# A nanobody against a Parcubacteria DNA methyltransferase-family repair protein

Our target is methylated-DNA--protein-cysteine methyltransferase from the Parcubacteria group, or possibly one domain of it: MSRRLQTPEHAFASAVTEVVRSLSRGETVSYAEVARRAGYSGAARAVGSLMRKNHDPSVPCHRVIRSDGRCGEYNGGGEQKKAERLEQEGIALGMRIVAGQKTWYIKQSIV

Our starting binder is a nanobody, numbered sequentially along its chain: EVQLVESGGGLVQAGGSLRLSCVASGIILGDRLLAWYRQPPGNERDWVATIVGDRINYADSVKGRFTVSRDNAKNTLYLQMNSLEPEDTATYYCWDGRNGIWGQGTLVTVSS

Predicted complex (target, then binder):
């Protein structure tokens, strides 16, 4: 397929995907910070939607978390699996029960 | 045959300045998503700054000391680094965010 012309939607998805692909092992960033780095400040919700639809294993979407420190949703097996992957990368996590459901939070500062 | 070639790295004393260049060939830089990253010795690659169109964003650690600019006539991205600190020692890479392409890097060493 030609890469000479891209729609606005394709440009957004491409930029966000490449920002996420640039994240290192052991690094976490918020959805808002991904949007800011991609040049689409204020598009945190759209970044989240894109990460939920991601099926490319080379894109480390598990490294993108909520600004309040919660791991959040993860298409690769849910929030617990996301937390496990982050822990394997050396990120310290805690677990809380909120409204009867287990939730996982990073113990580090959020960017 | 898209290539990004960084230059301008070297040894500089703390408090000094350097300007890095990233010359592109095989693409026109234009308004696309571009960034600078750095990799300190023995560490992972860290984001430094992003430019897309007229919007520029900096990592907190470099804000106020580093300036990104682009010269489209020369197809070149620049990083002006002022008030350098030993913690700025790293290999600096430019990155084309549209294609996910990295340059080869240029080493900056800041001595105390």
């Amino acid at each position: 397929m030609s890469r000479r012309l891209q729609t606005p939607e394709h440009a957004f998805a491409s930029a966000v995907t490449e920002v996420v692909r640039s994240l290192s092992r052991g690094e976490t960033v918020s959805y808002a910070e991904v949007a800011r780095r991609a040049g689409y400040s204020g598009a945190a919700r759209a970044v989240g939607s894109l990460m939920r639809k991601n099926h490319d294993p080379s894109v480390p979407c598990h490294r993108v978390i909520r600004s309040d420190g919660r791991c959040g949703e993860y298409n690769g097996g849910g929030e617990q699996k996301k937390a496990e992957r982050l822990e394997q990368e050396g990120i310290a996590l805690g677990m809380r029960i909120v409204a009867g459901q287990k939730t996982w939070y990073i113990k580090q500062s959020i960017v | 045959e898209v290539q990004l070639v960084e230059s301008g790295g070297g040894l500089v004393q703390a408090g000094g300045s350097l300007r890095l260049s990233c010359v592109a060939s095989g693409i026109i830089l234009g308004d696309r998503l571009l960034a600078w990253y750095r990799q300190p010795p023995g560490n992972e690659r860290d984001w430094v700054a992003t430019i897309v169109g007229d919007r520029i964003n900096y990592a907190d650690s470099v804000k106020g000391r580093f300036t990104v600019s682009r010269d489209n006539a020369k197809n070149t991205l620049y990083l002006q680094m002022n008030s350098l600190e030993p913690e700025d020692t790293a290999t600096y890479y430019c990155w084309d965010g549209r294609n996910g392409i990295w340059g080869q890097g240029t080493l900056v060493t800041v001595s105390s």

The target site includes helical residues A11, A15, E18, V19, R21, S22, E33, R36, R37 and A38, and loop residues Q6, S24, E27, G39 and Y40. Everything said here about structures and binding comes from computer prediction, with nothing measured. Each candidate is made from the running best and compared with it.

## CDR2 and CDR3

We begin with D54→S + G100→N, in CDR2 and CDR3 respectively. The starting design has no reliable placement on the target, so neither old residue has contacts we can name. The candidate ranks far better and becomes the running best. S54 makes no lasting contact, while N100 just brushes target R21 and S22. Removing a charge or stiffening a loop could help, but these light contacts explain little, and we cannot divide the credit.

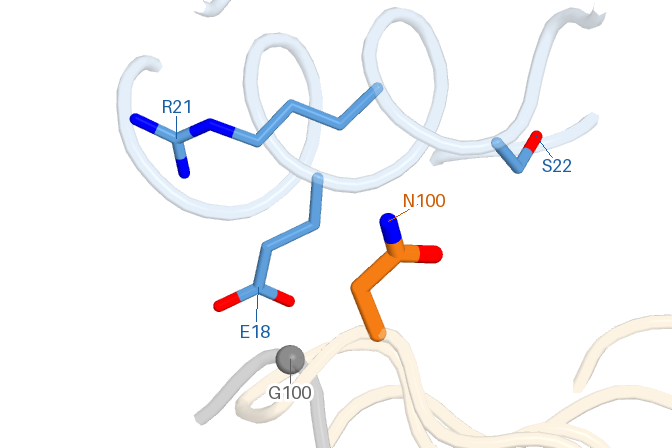
G100→N near target E18, R21 and S22, with the old side chain gray, the new one orange and target residues blue. Only one of the repeated predictions is pictured each time, with dashes for its possible hydrogen bonds; the text counts only contacts that most of the models share.

Next comes N57→A in CDR2, where the asparagine rests against target R36 and hydrogen-bonds to target S41. The modelled interface improves, and we carry A57 forward. Alanine only grazes target R36 and G39, and binder K63 now sits near the like charge of target R36. The contacts do not explain the gain, though the asparagine's hydrogen bond appears dispensable.

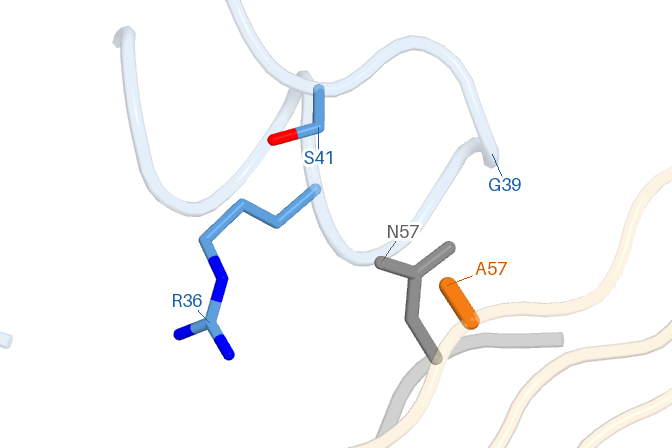
N57→A beside target R36, G39 and S41.

Now consider R55→I, also in CDR2. The arginine hydrogen-bonds to the backbone of target G39 and lies against target Y40. This mutation is predicted to be severely damaging, so R55 stays. The binder no longer finds a dependable position. Isoleucine is shorter and has no side-chain hydrogen-bond donor, so it probably cannot replace arginine's hold on this loop.

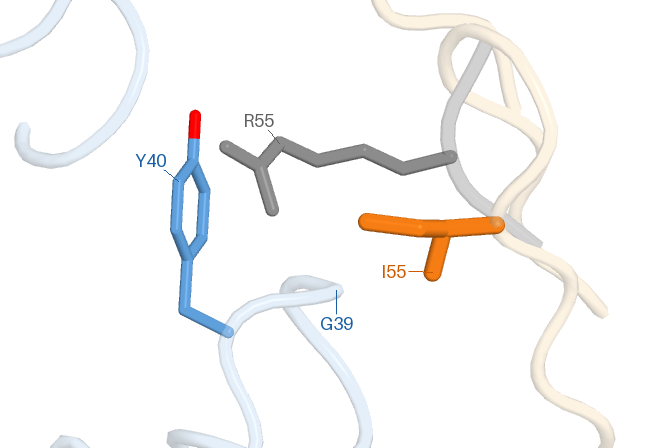
R55→I beside target G39 and Y40.

In Y58→V + W95→F, we change a CDR2 tyrosine whose backbone hydrogen-bonds to target R36, and a CDR3 tryptophan that leans on target E18 and S22. The pair ranks far worse and is dropped. V58 keeps the backbone bond, while F95 meets target R21 and S22. Binder L33 picks up target E18, binder W102 picks up target S22, and binder K63 is no longer close to target R36. A smaller ring may fit the helix less well, but losing the tyrosine could also be responsible.

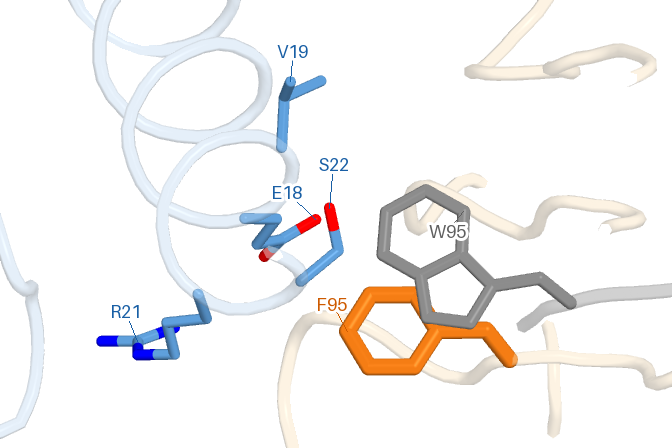
W95→F among target E18, V19, R21 and S22.

With A57→E, we replace the alanine that lightly touches target R36 and G39. The mutation is predicted to be tolerated, with about the same ranking, and the running best keeps A57. Glutamate contacts target R36, G39 and S41 and hydrogen-bonds to the S41 backbone, while binder W95 reaches target V19. Perhaps the cost of taking a charge partly out of water offsets these additions. A richer set of contacts need not mean a better design.

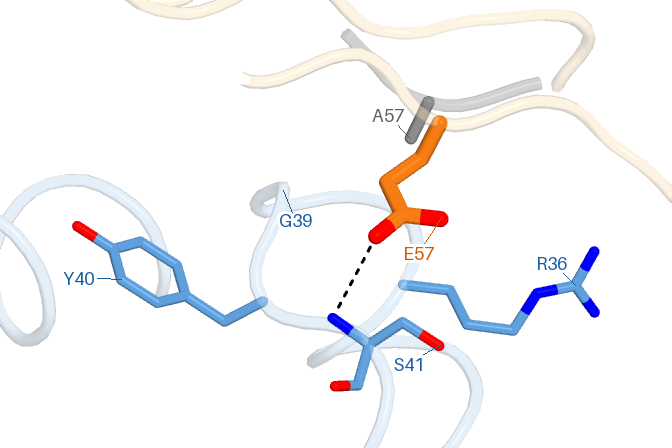
A57→E beside target R36, G39, Y40 and S41.

## The helix around target A15 and E18

L33→E changes a CDR1 leucine that sits against target A15. The modelled interface deteriorates sharply, and we retain leucine. The variant has no trustworthy docking position. Alanine offers a carboxylate nothing to pair with, and target E18 is nearby, so a buried charge or repulsion is a plausible cause.

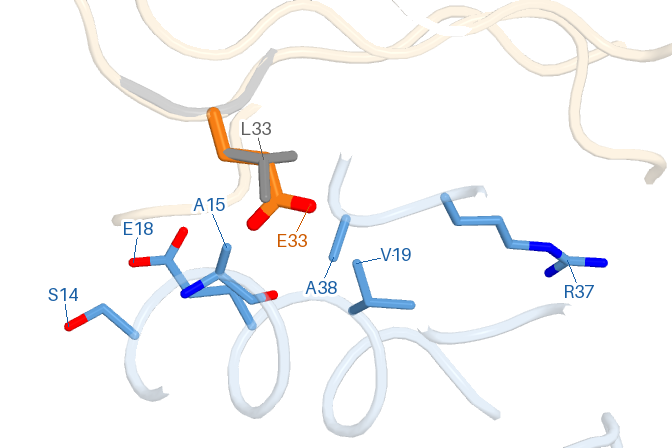
L33→E laid onto the earlier design's pose, near target A15, E18, V19, R37 and A38.

Within CDR3, we try W95→D + G97→Y. The tryptophan covers target E18 and S22, and the glycine makes glancing contact with target E18. This candidate ranks far worse and is set aside. Its placement is uncertain. Aspartate trades a broad ring for a negative charge near a target glutamate, while tyrosine adds bulk where there was no side chain; either could be enough.

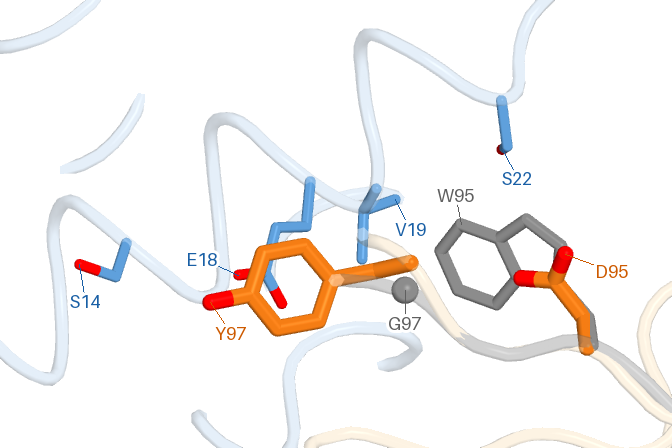
W95→D + G97→Y laid onto the earlier design's pose, near target S14, E18, V19 and S22.

G97→H changes only that glycine at the edge of target E18. The predicted damage is large, so G97 remains. The prediction fails to settle on a binding arrangement. There may be too little room beside the helix, or the loop may need a backbone shape that glycine adopts most easily.

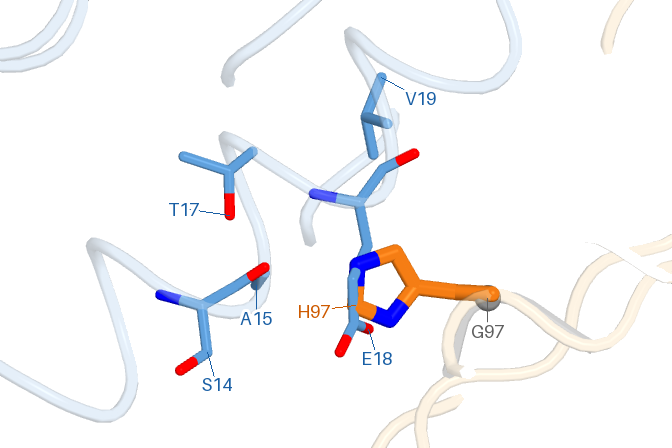
G97→H laid onto the earlier design's pose, near target S14, A15, T17, E18 and V19.

## The surface around target A38 and Y40

Back in CDR2, V52→Y replaces a valine that scarcely reaches target A38. The candidate ranks better and takes over as the running best. Tyrosine nestles against target A11, A15 and Y40 and hydrogen-bonds to the A11 backbone. Binder W95 also gains target V19, and binder K63 loses its proximity to target R36. The likely benefit is a ring that spans a largely nonpolar patch beyond valine's reach.

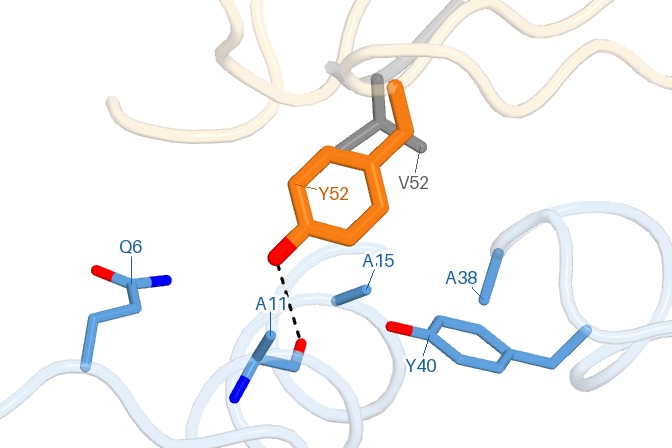
V52→Y among target Q6, A11, A15, A38 and Y40.

Nearby in CDR2 we try T50→Y. The threonine touches target R37 and hydrogen-bonds to its backbone. Here the modelled interface deteriorates badly, and T50 is kept. No convincing complex emerges. Threonine's short side chain seems suited to a close approach to the target backbone, where a large ring probably lacks room.

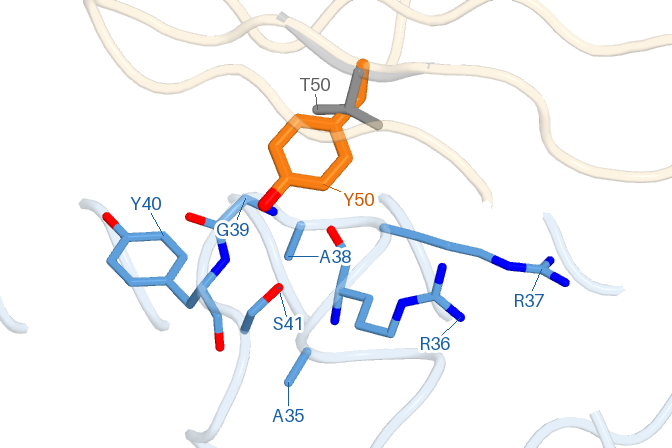
T50→Y laid onto the earlier design's pose, near target R36, R37, A38, G39 and Y40.

## CDR3 and CDR2 across the two target helices

G97→M puts a flexible, nonpolar side chain at the CDR3 glycine that skims target E18. It ranks far worse and is not carried forward. As with histidine, the binder has no reliable placement. Two such different side chains behaving alike suggests a constraint of space or backbone shape.

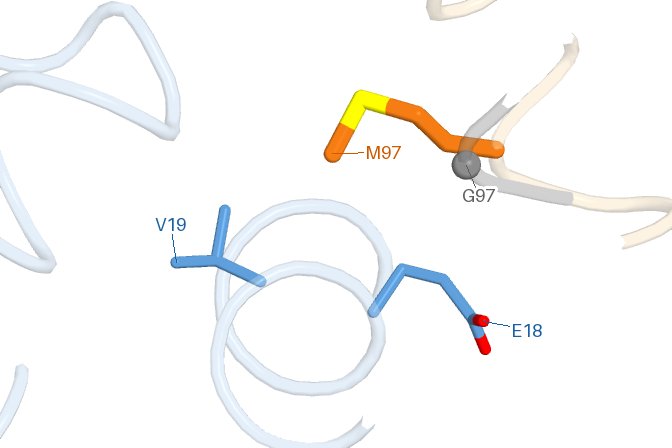
G97→M beside target E18 and V19.

Y52→F removes the hydroxyl from the tyrosine that contacts target A11, A15 and Y40 and bonds to the A11 backbone. The ranking is essentially unchanged, and Y52 stays in the running best. Phenylalanine preserves the packing without the hydrogen bond. We can infer that the ring supplies most of the predicted advantage.

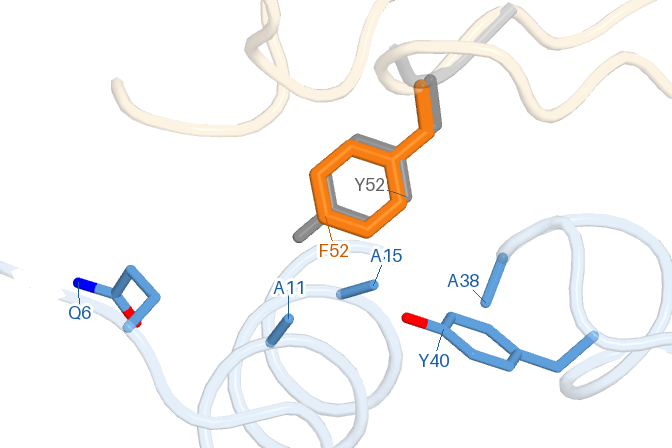
Y52→F among target Q6, A11, A15, A38 and Y40.

Take T50→L + W95→R next. The threonine bonds to the backbone of target R37, and the tryptophan lies across target E18, V19 and S22. The combination is predicted to be highly damaging, and we discard it. The binder's position becomes uncertain. Leucine lacks threonine's hydroxyl, and arginine, although opposite in charge to target E18, may be a poor substitute for a broad ring. Their effects cannot be separated.

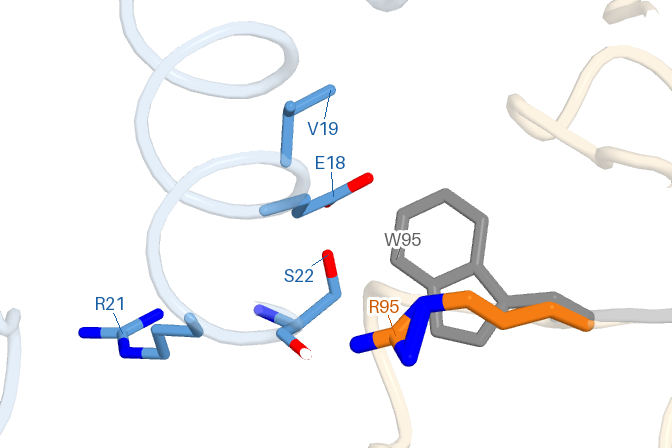
W95→R laid onto the earlier design's pose, near target E18, V19, R21 and S22.

Y52→E + Y58→L replaces the ring against target A11, A15 and Y40, along with the tyrosine whose backbone bonds to target R36. We get a far worse ranking and keep both tyrosines. The model cannot place this variant with confidence. A charge on the nonpolar patch is a reasonable suspect, although leucine at 58 may contribute.

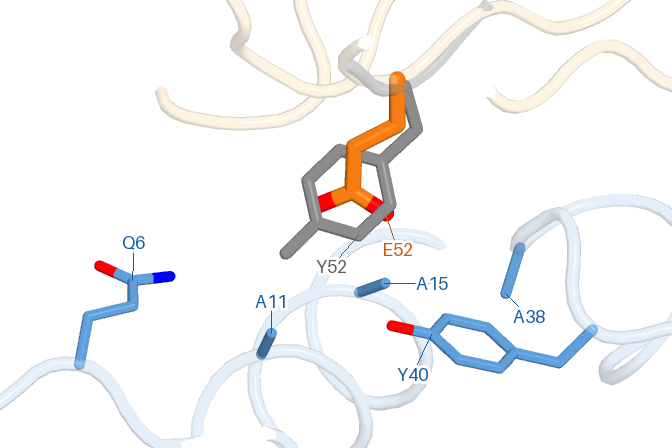
Y52→E laid onto the earlier design's pose, near target Q6, A11, A15, A38 and Y40.

In Y58→K + G97→R, positive side chains replace that backbone-bonded tyrosine and the glycine bordering target E18. The modelled interface deteriorates greatly, leaving the running best unchanged. There is no dependable arrangement to inspect. Arginine may meet the same constraint as the other replacements at 97, and lysine could be repelled by target R36.

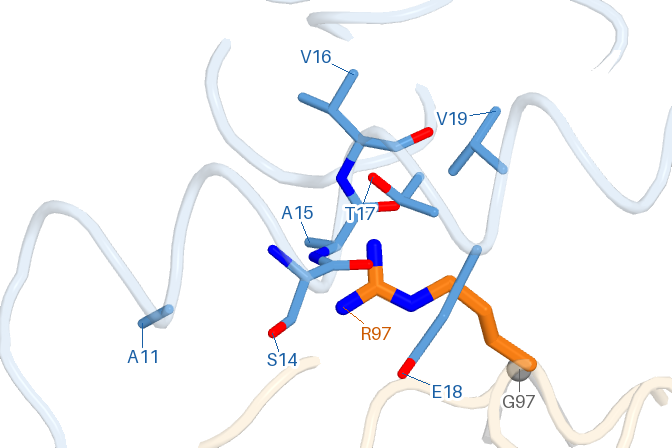
G97→R laid onto the earlier design's pose, near target S14, A15, E18 and V19.

R55→F + W95→N changes the arginine holding target G39 and Y40, and the tryptophan over target E18, V19 and S22. This pair ranks far worse and is left behind. The prediction yields no reliable complex. Phenylalanine, like isoleucine, cannot donate arginine's hydrogen bond, and asparagine covers much less surface than tryptophan, so both may matter.

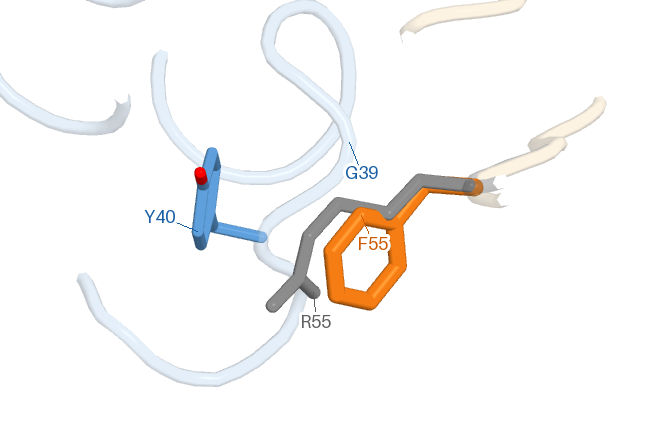
R55→F laid onto the earlier design's pose, beside target G39 and Y40.

## The whole interface

The best design overall carries V52→Y + D54→S + N57→A + G100→N. It ranks far better than the start, and its interface is confidently predicted.

Its sequence is: EVQLVESGGGLVQAGGSLRLSCVASGIILGDRLLAWYRQPPGNERDWVATIYGSRIAYADSVKGRFTVSRDNAKNTLYLQMNSLEPEDTATYYCWDGRNNIWGQGTLVTVSS

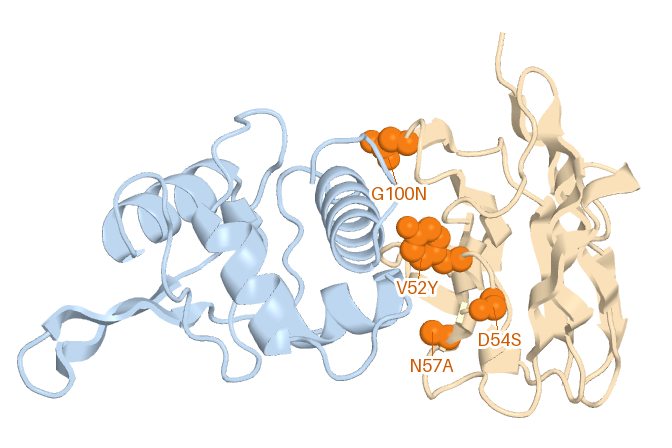
The final complex, with the target pale blue, the binder pale orange and side chains that differ from the start as orange spheres.

So what does this target want? The predictions favor nonpolar cover for its patch of alanines: binder L33 against target A15 and A38, and an aromatic ring at binder 52, tyrosine or phenylalanine, against target A11, A15 and Y40. They also favor keeping binder W95 over target E18, V19 and S22, although it is never changed alone.

Around that core, binder T50, R55 and N100 hydrogen-bond to the backbones of target R37, G39 and R21 respectively. Binder Y58 bonds through its own backbone to target R36; the need for its ring is unresolved. The framework contributes too, though no mutation tests it. Binder R45 forms a salt bridge with target E27 and bonds to the backbone of target S22, binder D60 pairs with target R36, and binder W47 rests on target R36 and R37.

Binder position 57 accepts alanine or glutamate. Elsewhere, the predictions favor a small polar residue at 50, arginine at 55 and glycine at 97. They argue against bulk at 50 or 97, a purely nonpolar side chain at 55, and negative charge at 33 and probably at 52.